Scientist: The target is pyridoxamine 5'-phosphate oxidase from Streptosporangiaceae: MNDGGPMGTLLAWRAEAERAGDPQAGLMALCTTGPAGEPDARTVSVKLLPGGRIGFVTDRRSRKAHDIAARPRVAVLFTWMTLRRQVTVRGEAVPMDAALAEPVFLARTRPARLGAWASHQSAPIDGREVLDAALAEAARRWPDGTAVPVPPHWAGYVIEPMEIEFVRAGRPDRLHDRHVHRLTGDVWERQALSP

The starting binder is a 120-residue nanobody: QLQLQESGPGLVKPSETLSLTCTVSGGSVDDDEYWWSWIRQPPGKGLEWIGHIFYTGLTLYNPSLKNRVTISVDTSKNQFSLKLSSVTAADTAVYYCARYDIFEQTFDSRGQGTLVTVSS

Predicted structure:
């Protein structure tokens, strides 16, 4: 019986971290592999997507987007220390199609939508004055009351999970409880692991 | 002892909304370790998960039921409820409310069930 699977547990744990005021509640470390096999990681904001999915957004010109284009296998790590919980998702980062990406972009605040046009992640920036000028130009191009379109360099990714690992604090006389879930075809298979 | 009890009309006309309530006793719906869930069994078929609700109001629905499902929770009454809109004969089933252990990812309690028939 489909029961929402291990993604349901991740969503519930994130909701609890948010309620507990964990500063990392909406953040995940995104781990990518460069074209020469070099590991890389950075913190990104998690996007909650329809159907209980997760993803993130970035500039397609960024290092992380170049890594994913070459090697789509990724890991994301949630660390919620206020609740002593951790979740690792291993899978692939798949580009959002336009039908998914456009609503995600339009749900952002107007300053964030204009900022997406003004900023260039992973490229050098020559100081605050250059960013302020780019923001002013974007605001002139799309004045208040007009729609701000999705920039061509703005990219969304869905994480297609292949493995999800949960760790939580154990009893005082034990280390941590740990489960891993692996997707085989359309079926999740669970096993308990030693910490 | 935790007990879950379904209540609501046993007969619903096609195109109308099926509405059920689960009353929980011997435990609290205001509990961060559990989803509160609806499942159903159509005649001659296996169990089908409808959806979950967390005490915060967070929901997770079976995508095969599309946008016809609404689950809500009332922690002050220790209850949660199901609304299933635009019903057809295919929605005739025994409906169960249940508790789902979030970490173990399994149902560990359910009610005795209530038959809902969709008929003209």
């Amino acid at each position: 019986m489909n029961d929402g699977g291990p993604m349901g547990t991740l969503l519930a744990w994130r909701a609890e971290a948010e309620r507990a005021g964990d500063p990392q509640a909406g953040l995940m470390a995104l781990c990518t592999t460069g074209p020469a096999g070099e590991p890389d990681a950075r913190t990104v904001s998690v996007k909650l997507l329809p159907g209980g999915r997760i993803g993130f957004v970035t500039d397609r010109r960024s290092r992380k987007a170049h890594d994913i284009a070459a090697r789509p296998r990724v890991a994301v790590l949630f660390t919620w220390m206020t609740l002593r919980r951790q979740v690792t998702v291993r899978g692939e980062a798949v580009p959002m199609d336009a039908a998914l990406a456009e609503p995600v972009f339009l749900a952002r605040t107007r300053p964030a939508r204009l900022g997406a046009w003004a900023s260039h992640q992973s490229a050098p920036i020559d100081g605050r004055e250059v960013l302020d000028a780019a923001l002013a130009e974007a605001a002139r191009r799309w004045p208040d009351g007009t729609a701000v379109p999705v920039p061509p360099h703005w990219a969304g990714y869905v994480i297609e999970p292949m493995e999800i690992e949960f760790v939580r604090a154990g009893r005082p006389d034990r280390l941590h409880d740990r489960h891993v879930h692996r997707l085989t075809g359309d079926v999740w298979e669970r096993q308990a692991l030693s910490p | 002892q935790l007990q879950l009890q379904e209540s609501g009309p046993g007969l619903v006309k096609p195109s109308e909304t099926l509405s059920l309530t689960c009353t929980v006793s011997g435990g609290s719906v205001d509990d961060d370790e559990y989803w509160w869930s609806w499942i159903r069994q159509p005649p001659g078929k296996g169990l089908e998960w409808i959806g979950h609700i967390f005490y915060t109001g967070l929901t997770l629905y079976n995508p095969s039921l599309k946008n016809r499902v609404t689950i809500s929770v009332d922690t002050s009454k220790n209850q949660f409820s199901l609304k299933l809109s635009s019903v057809t004969a295919a929605d005739t089933a025994v409906y169960y409310c249940a508790r789902y252990d979030i970490f173990e990812q399994t149902f560990d309690s359910r009610g005795q069930g209530t038959l809902v028939t969709v008929s003209s």

Where does it sit?

Colleague: Its framework lies against the target's N-terminal loop, CDR1 and CDR2 line the target helix spanning Gly8 to Arg19, and CDR3 reaches from that helix to the neighbouring strands. Numbering is sequential along each chain, not by an antibody scheme. Every structure and outcome here is computed rather than measured.

Scientist: How would you rate a mutant with asparagine in place of Asp32, tyrosine in place of Leu58 and arginine in place of Leu60?

Colleague: Strongly negative for predicted affinity. Asp32 in CDR1 lies against target Glu16, while the two CDR2 leucines skim the helix around target Leu11. Larger side chains may crowd that surface, but the mutant has no reliable pose, and no single edit can be blamed.

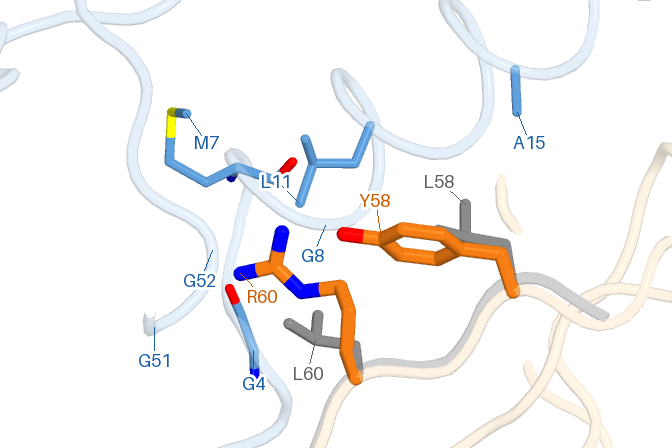
Tyrosine and arginine in place of Leu58 and Leu60, overlaid on the earlier pose near target Gly8, Leu11 and Ala15, with old side chains gray, new ones orange and target residues blue. Throughout, dashed lines are the polar contacts of just the one model drawn; the text goes by what most predictions agree on, which may be fewer bonds.

Scientist: Can serine in place of Phe103 be regarded as beneficial?

Colleague: No, it is predicted to be highly detrimental. This CDR3 ring nestles among target Trp13, Arg168, Asp177 and His179. Serine probably leaves that pocket largely empty, and no dependable pose emerges.

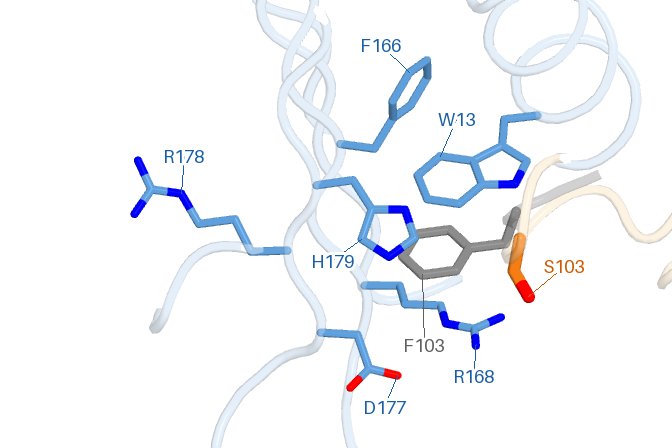
Serine in place of Phe103, overlaid on the earlier pose near target Trp13, Arg168 and His179.

Scientist: What is the effect of serine in place of Thr56, phenylalanine in place of Tyr100 and tyrosine in place of Glu104?

Colleague: Predicted affinity decreases sharply. In CDR3, Tyr100 hydrogen-bonds to target Asp3 and Glu104 forms a salt bridge with target Arg190; Thr56 in CDR2 only grazes target Arg19. Losing the hydroxyl or the charge could matter, but the edits come together and the new pose is uncertain.

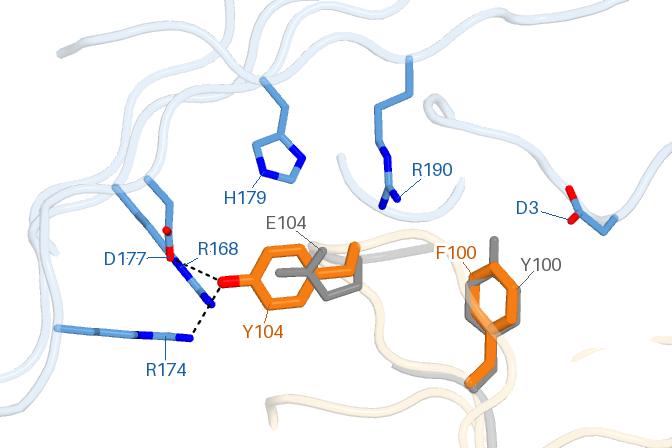
Phenylalanine and tyrosine in place of Tyr100 and Glu104, with target Asp3 and Arg190.

Scientist: Is glutamate in place of Phe103 predicted to strengthen or weaken binding?

Colleague: Predicted to weaken it greatly, leaving no trustworthy pose. Target Arg168 might welcome an acid, but target Asp177 is also close. Together with serine, this suggests the pocket needs a broad, largely nonpolar side chain.

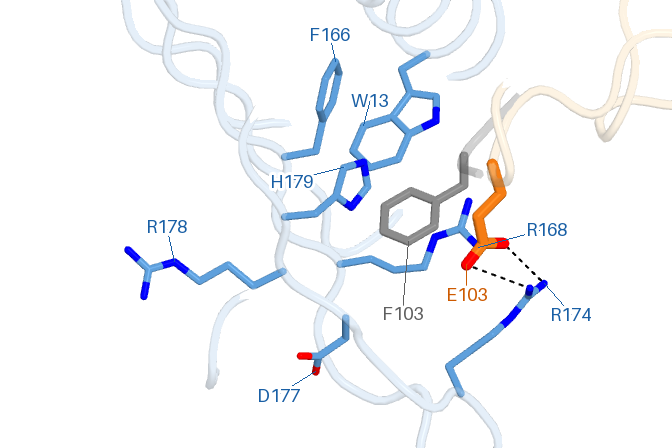
Glutamate in place of Phe103, with target Trp13, Arg168 and Asp177.

Scientist: Which way does serine in place of Trp35 shift affinity?

Colleague: Neither way; predicted affinity is about unchanged. Trp35 in CDR1 covers target Gly8 and Ala12, whereas serine makes no lasting contact. Other contacts rearrange, with binder Phe54 reaching target Gly8, which may compensate. The starting design remains the running best.

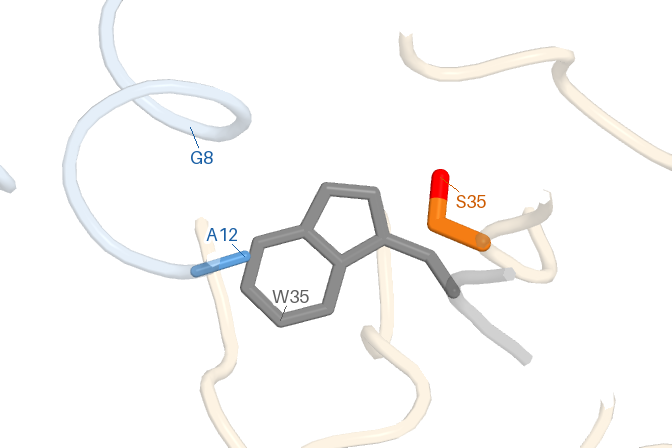
Serine in place of Trp35, with target Gly8 and Ala12.

Scientist: How does a mutant with only asparagine in place of Asp32 compare with the running best?

Colleague: It is predicted to bind more tightly, and the edit is carried forward. Both side chains rest against target Glu16, but the neutral amide presumably relieves repulsion between two acids. That also points to the leucine replacements, singly or together, as the trouble in the first mutant.

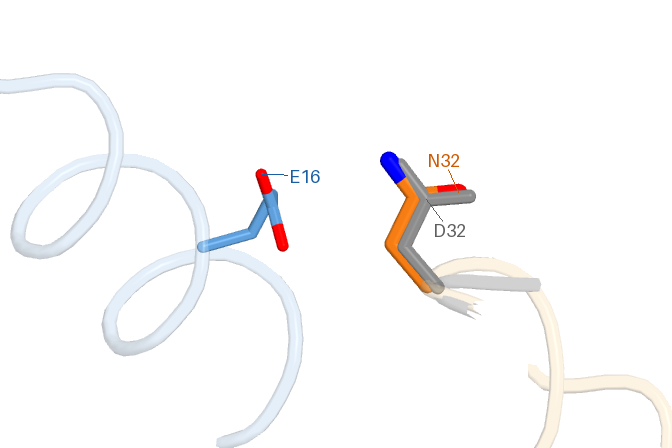
Asparagine in place of Asp32, beside target Glu16.

Scientist: How do you rate serine in place of both Asn32 and Thr56, plus isoleucine in place of Leu58?

Colleague: Negative for predicted affinity. Ser32 still meets target Glu16, and position 56 stays peripheral. Leu58, however, now rests on target Leu11, while isoleucine merely brushes target Ala15. Its different branching may fit the helix less well, though that edit is not isolated.

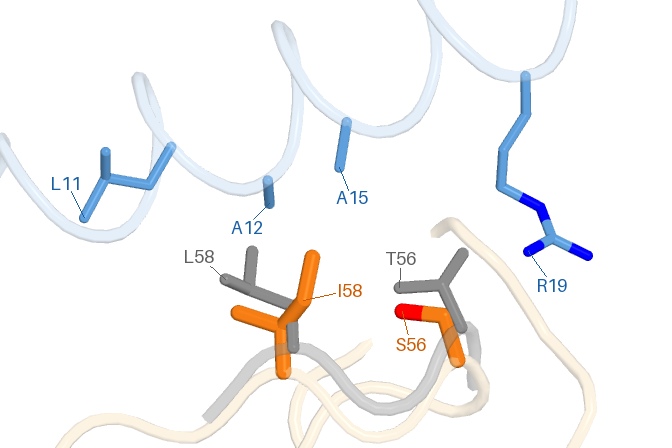
Serine and isoleucine in place of Thr56 and Leu58, with target Leu11, Ala15 and Arg19.

Scientist: Are phenylalanine in place of Trp35, leucine in place of Ile102 and tyrosine in place of Glu104 beneficial together?

Colleague: Yes, predicted binding improves, and all three join the running best. Phe35 still covers target Gly8 and Ala12, and Leu102 in CDR3 keeps isoleucine's contacts with target Thr9 and Ala12. Tyr104 gives up the salt bridge to target Arg190, so that pairing appears dispensable here. Binder Leu58 and Leu60 gain contact with the helix, perhaps reflecting a closer fit, but the credit belongs to the set.

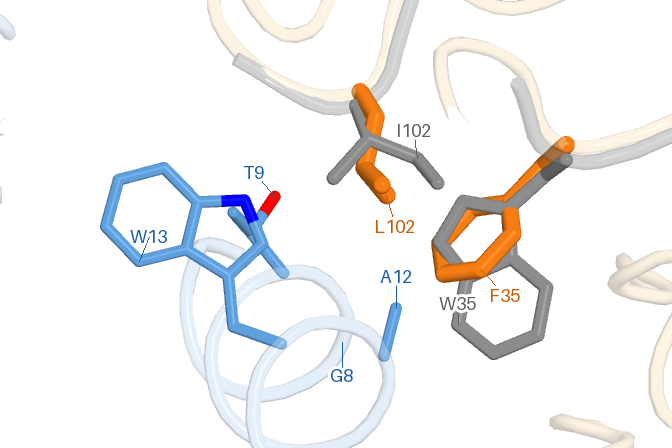
Phenylalanine and leucine in place of Trp35 and Ile102, with target Gly8, Thr9 and Ala12.

Scientist: What does tryptophan in place of Phe103 do to affinity?

Colleague: Computed affinity increases, and this becomes the running best. Tryptophan keeps phenylalanine's partners and also reaches target Phe166 and Arg178, while its backbone adds a hydrogen bond to target Arg190. Nearby, binder Gln105 gains hydrogen bonds to target His179 and Arg190. The larger ring system seems to fill the pocket more completely.

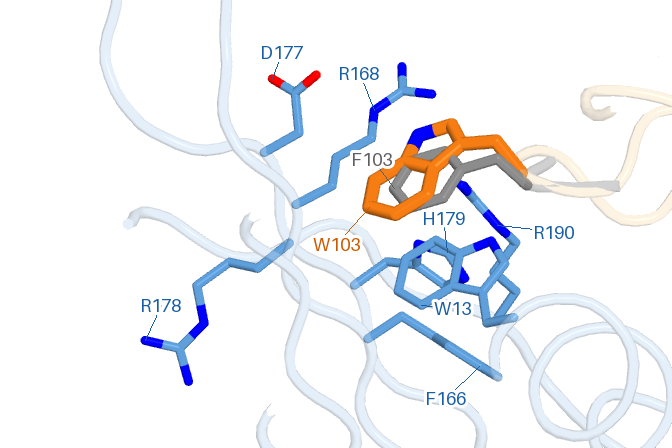
Tryptophan in place of Phe103, with target Trp13, Phe166, Arg178 and Arg190.

Scientist: Would aspartate in place of Phe35, leucine in place of Phe54 and tyrosine in place of Gln105 strengthen or weaken binding?

Colleague: They are predicted to weaken it severely. Both phenylalanines lie on the helix around target Ala12, and Gln105 hydrogen-bonds to target Thr9, His179, His181 and Arg190. A charge on a nonpolar patch or a bulky ring in that polar network could each be costly, but there is no reliable pose to inspect.

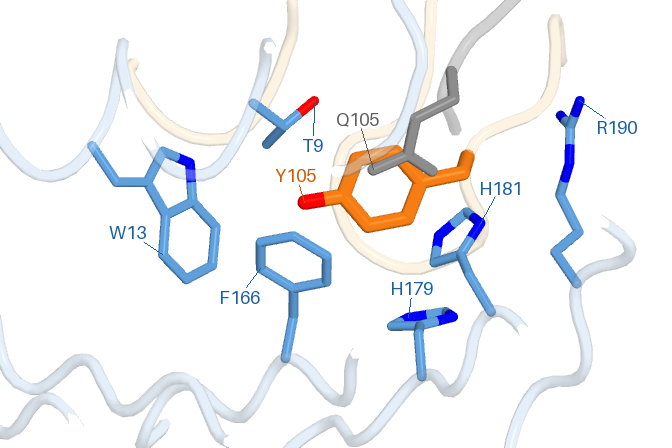
Tyrosine in place of Gln105, with target Thr9, His179, His181 and Arg190.

Scientist: In which direction does arginine in place of Asn32 move affinity?

Colleague: Neither; expected affinity stays about level, so asparagine remains. Arginine trades a hydrogen bond with target Glu16 for a salt bridge. The cost of desolvating and ordering a long side chain may offset the attraction.

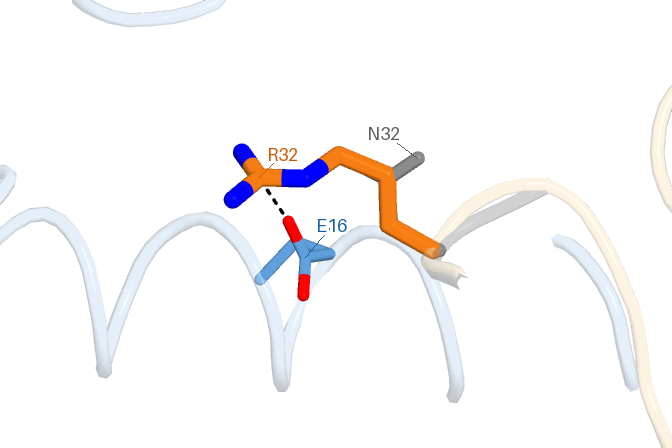
Arginine in place of Asn32, beside target Glu16.

Scientist: How does serine in place of Leu102 compare with the running best?

Colleague: It is predicted to bind more weakly. The backbone hydrogen bond to target Thr9 survives, but packing against target Thr9 and Ala12 disappears, and binder Gln105 loses its hydrogen bonds to target His179 and His181. A branched hydrophobic side chain probably both covers the helix and steadies CDR3.

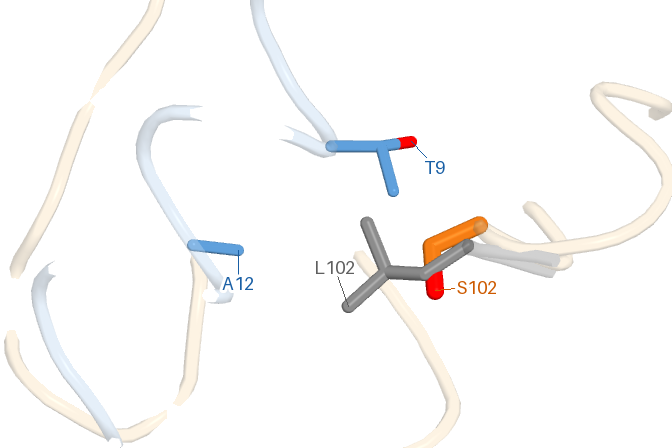
Serine in place of Leu102, with target Thr9 and Ala12.

Scientist: How would you rate phenylalanine in place of each of Leu58, Trp103 and Gln105?

Colleague: Strongly negative for predicted affinity. Phe58 keeps leucine's contacts and adds target Ala15, but Phe103 reaches less of the pocket and loses its backbone hydrogen bonds. Phe105 touches target Pro6 and His181 without any of glutamine's hydrogen bonds. The CDR3 losses probably dominate, consistent with the earlier preference for Trp103.

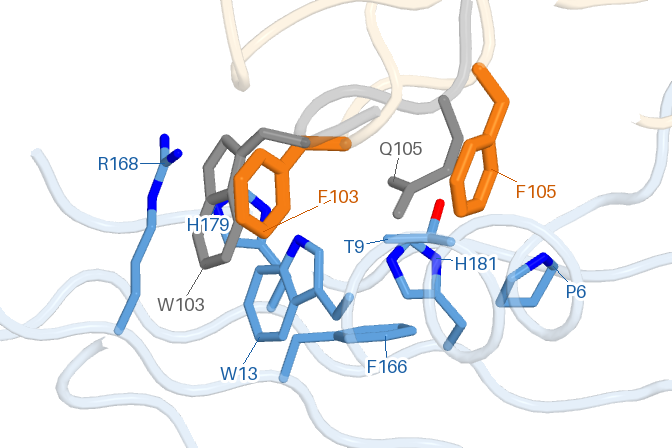
Phenylalanine in place of Trp103 and Gln105, with target Pro6, Trp13, His179 and His181.

Scientist: Is there any benefit from leucine in place of Phe35, glutamate in place of Tyr55 and phenylalanine in place of Leu58?

Colleague: No, the combination is predicted to be very detrimental. All three positions line the helix, where Tyr55 in CDR2 hydrogen-bonds to target Glu16 and leans on target Arg19. Glutamate could bring back repulsion between acids, though with three edits and an unsettled pose, that is conjecture.

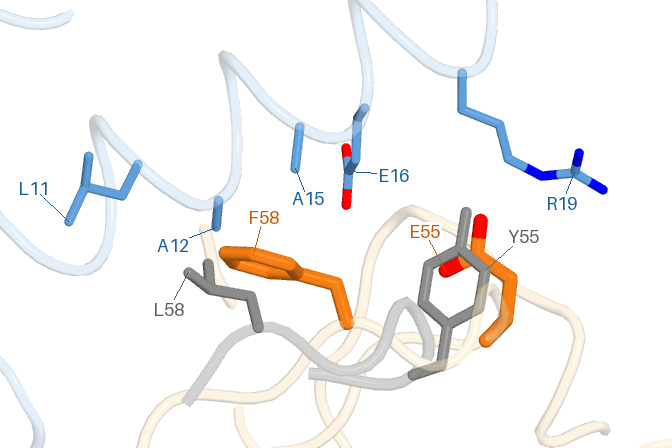
Glutamate and phenylalanine in place of Tyr55 and Leu58, with target Leu11, Glu16 and Arg19.

Scientist: Evaluate arginine in place of Phe35, with phenylalanine in place of both Tyr55 and Trp103.

Colleague: Modelled affinity decreases steeply, and no convincing pose remains. The edits bring charge to the patch at target Gly8 and Ala12, remove the hydroxyl suited to target Glu16, and shrink the ring in the pocket. Each may contribute.

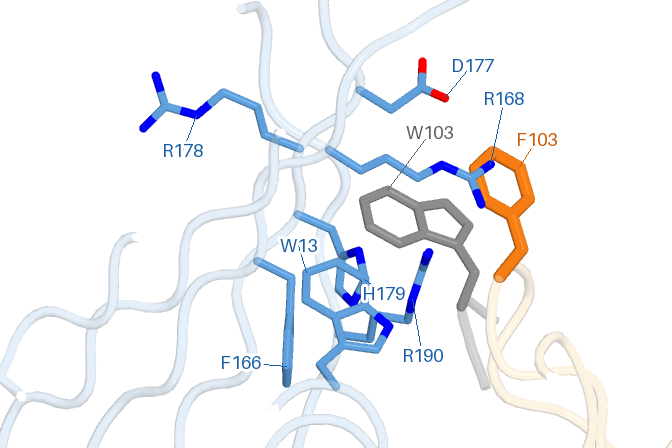
Phenylalanine in place of Trp103, overlaid on the earlier pose near target Trp13, Phe166 and His179.

Scientist: Should tyrosine in place of His52 strengthen or weaken binding?

Colleague: It is predicted to weaken it. His52 in CDR2 hydrogen-bonds to the backbone of target Asp3, whereas tyrosine only skims that stretch, and binder Tyr55 loses contact with target Arg19. Tyrosine may be too long to make the same bond.

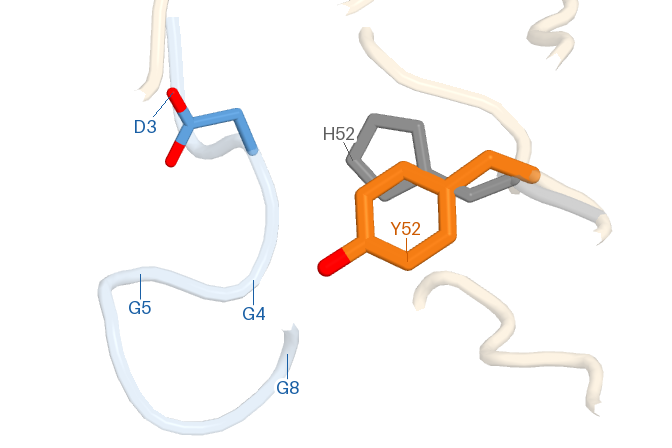
Tyrosine in place of His52, with target Asp3, Gly4, Gly5 and Gly8.

Scientist: Which design is best overall?

Colleague: The one carrying Asn32, Phe35, Leu102, Trp103 and Tyr104, predicted to bind far better than the start: QLQLQESGPGLVKPSETLSLTCTVSGGSVDDNEYFWSWIRQPPGKGLEWIGHIFYTGLTLYNPSLKNRVTISVDTSKNQFSLKLSSVTAADTAVYYCARYDLWYQTFDSRGQGTLVTVSS

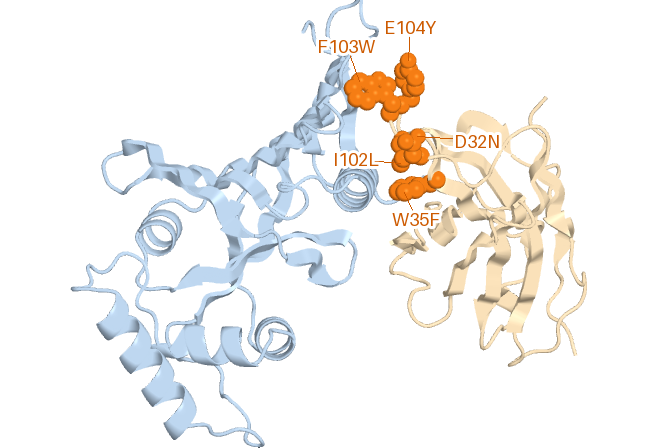
The whole final complex, with the target pale blue, the binder pale orange and side chains that differ from the start as orange spheres.

Scientist: So what does this target want from a binder?

Colleague: In CDR3, the predictions favor a large aromatic at 103, with tryptophan the best of those tried, and a branched hydrophobic residue at 102. Gln105 supplies a hydrogen-bond network, though it is only ever changed alongside other positions.

Along the helix, they favor a non-acidic residue at 32, with no clear bonus for positive charge. Binder Phe35, Phe54, Tyr55 and Leu58 cover this surface, although serine is tolerated at 35 in the starting design. Binder His52 and Tyr100 hydrogen-bond to target Asp3, while hydrophobic framework residues cradle target Met1.

The predictions argue against small or acidic residues at 103, serine at 102, tyrosine at 52, and an acid facing target Glu16.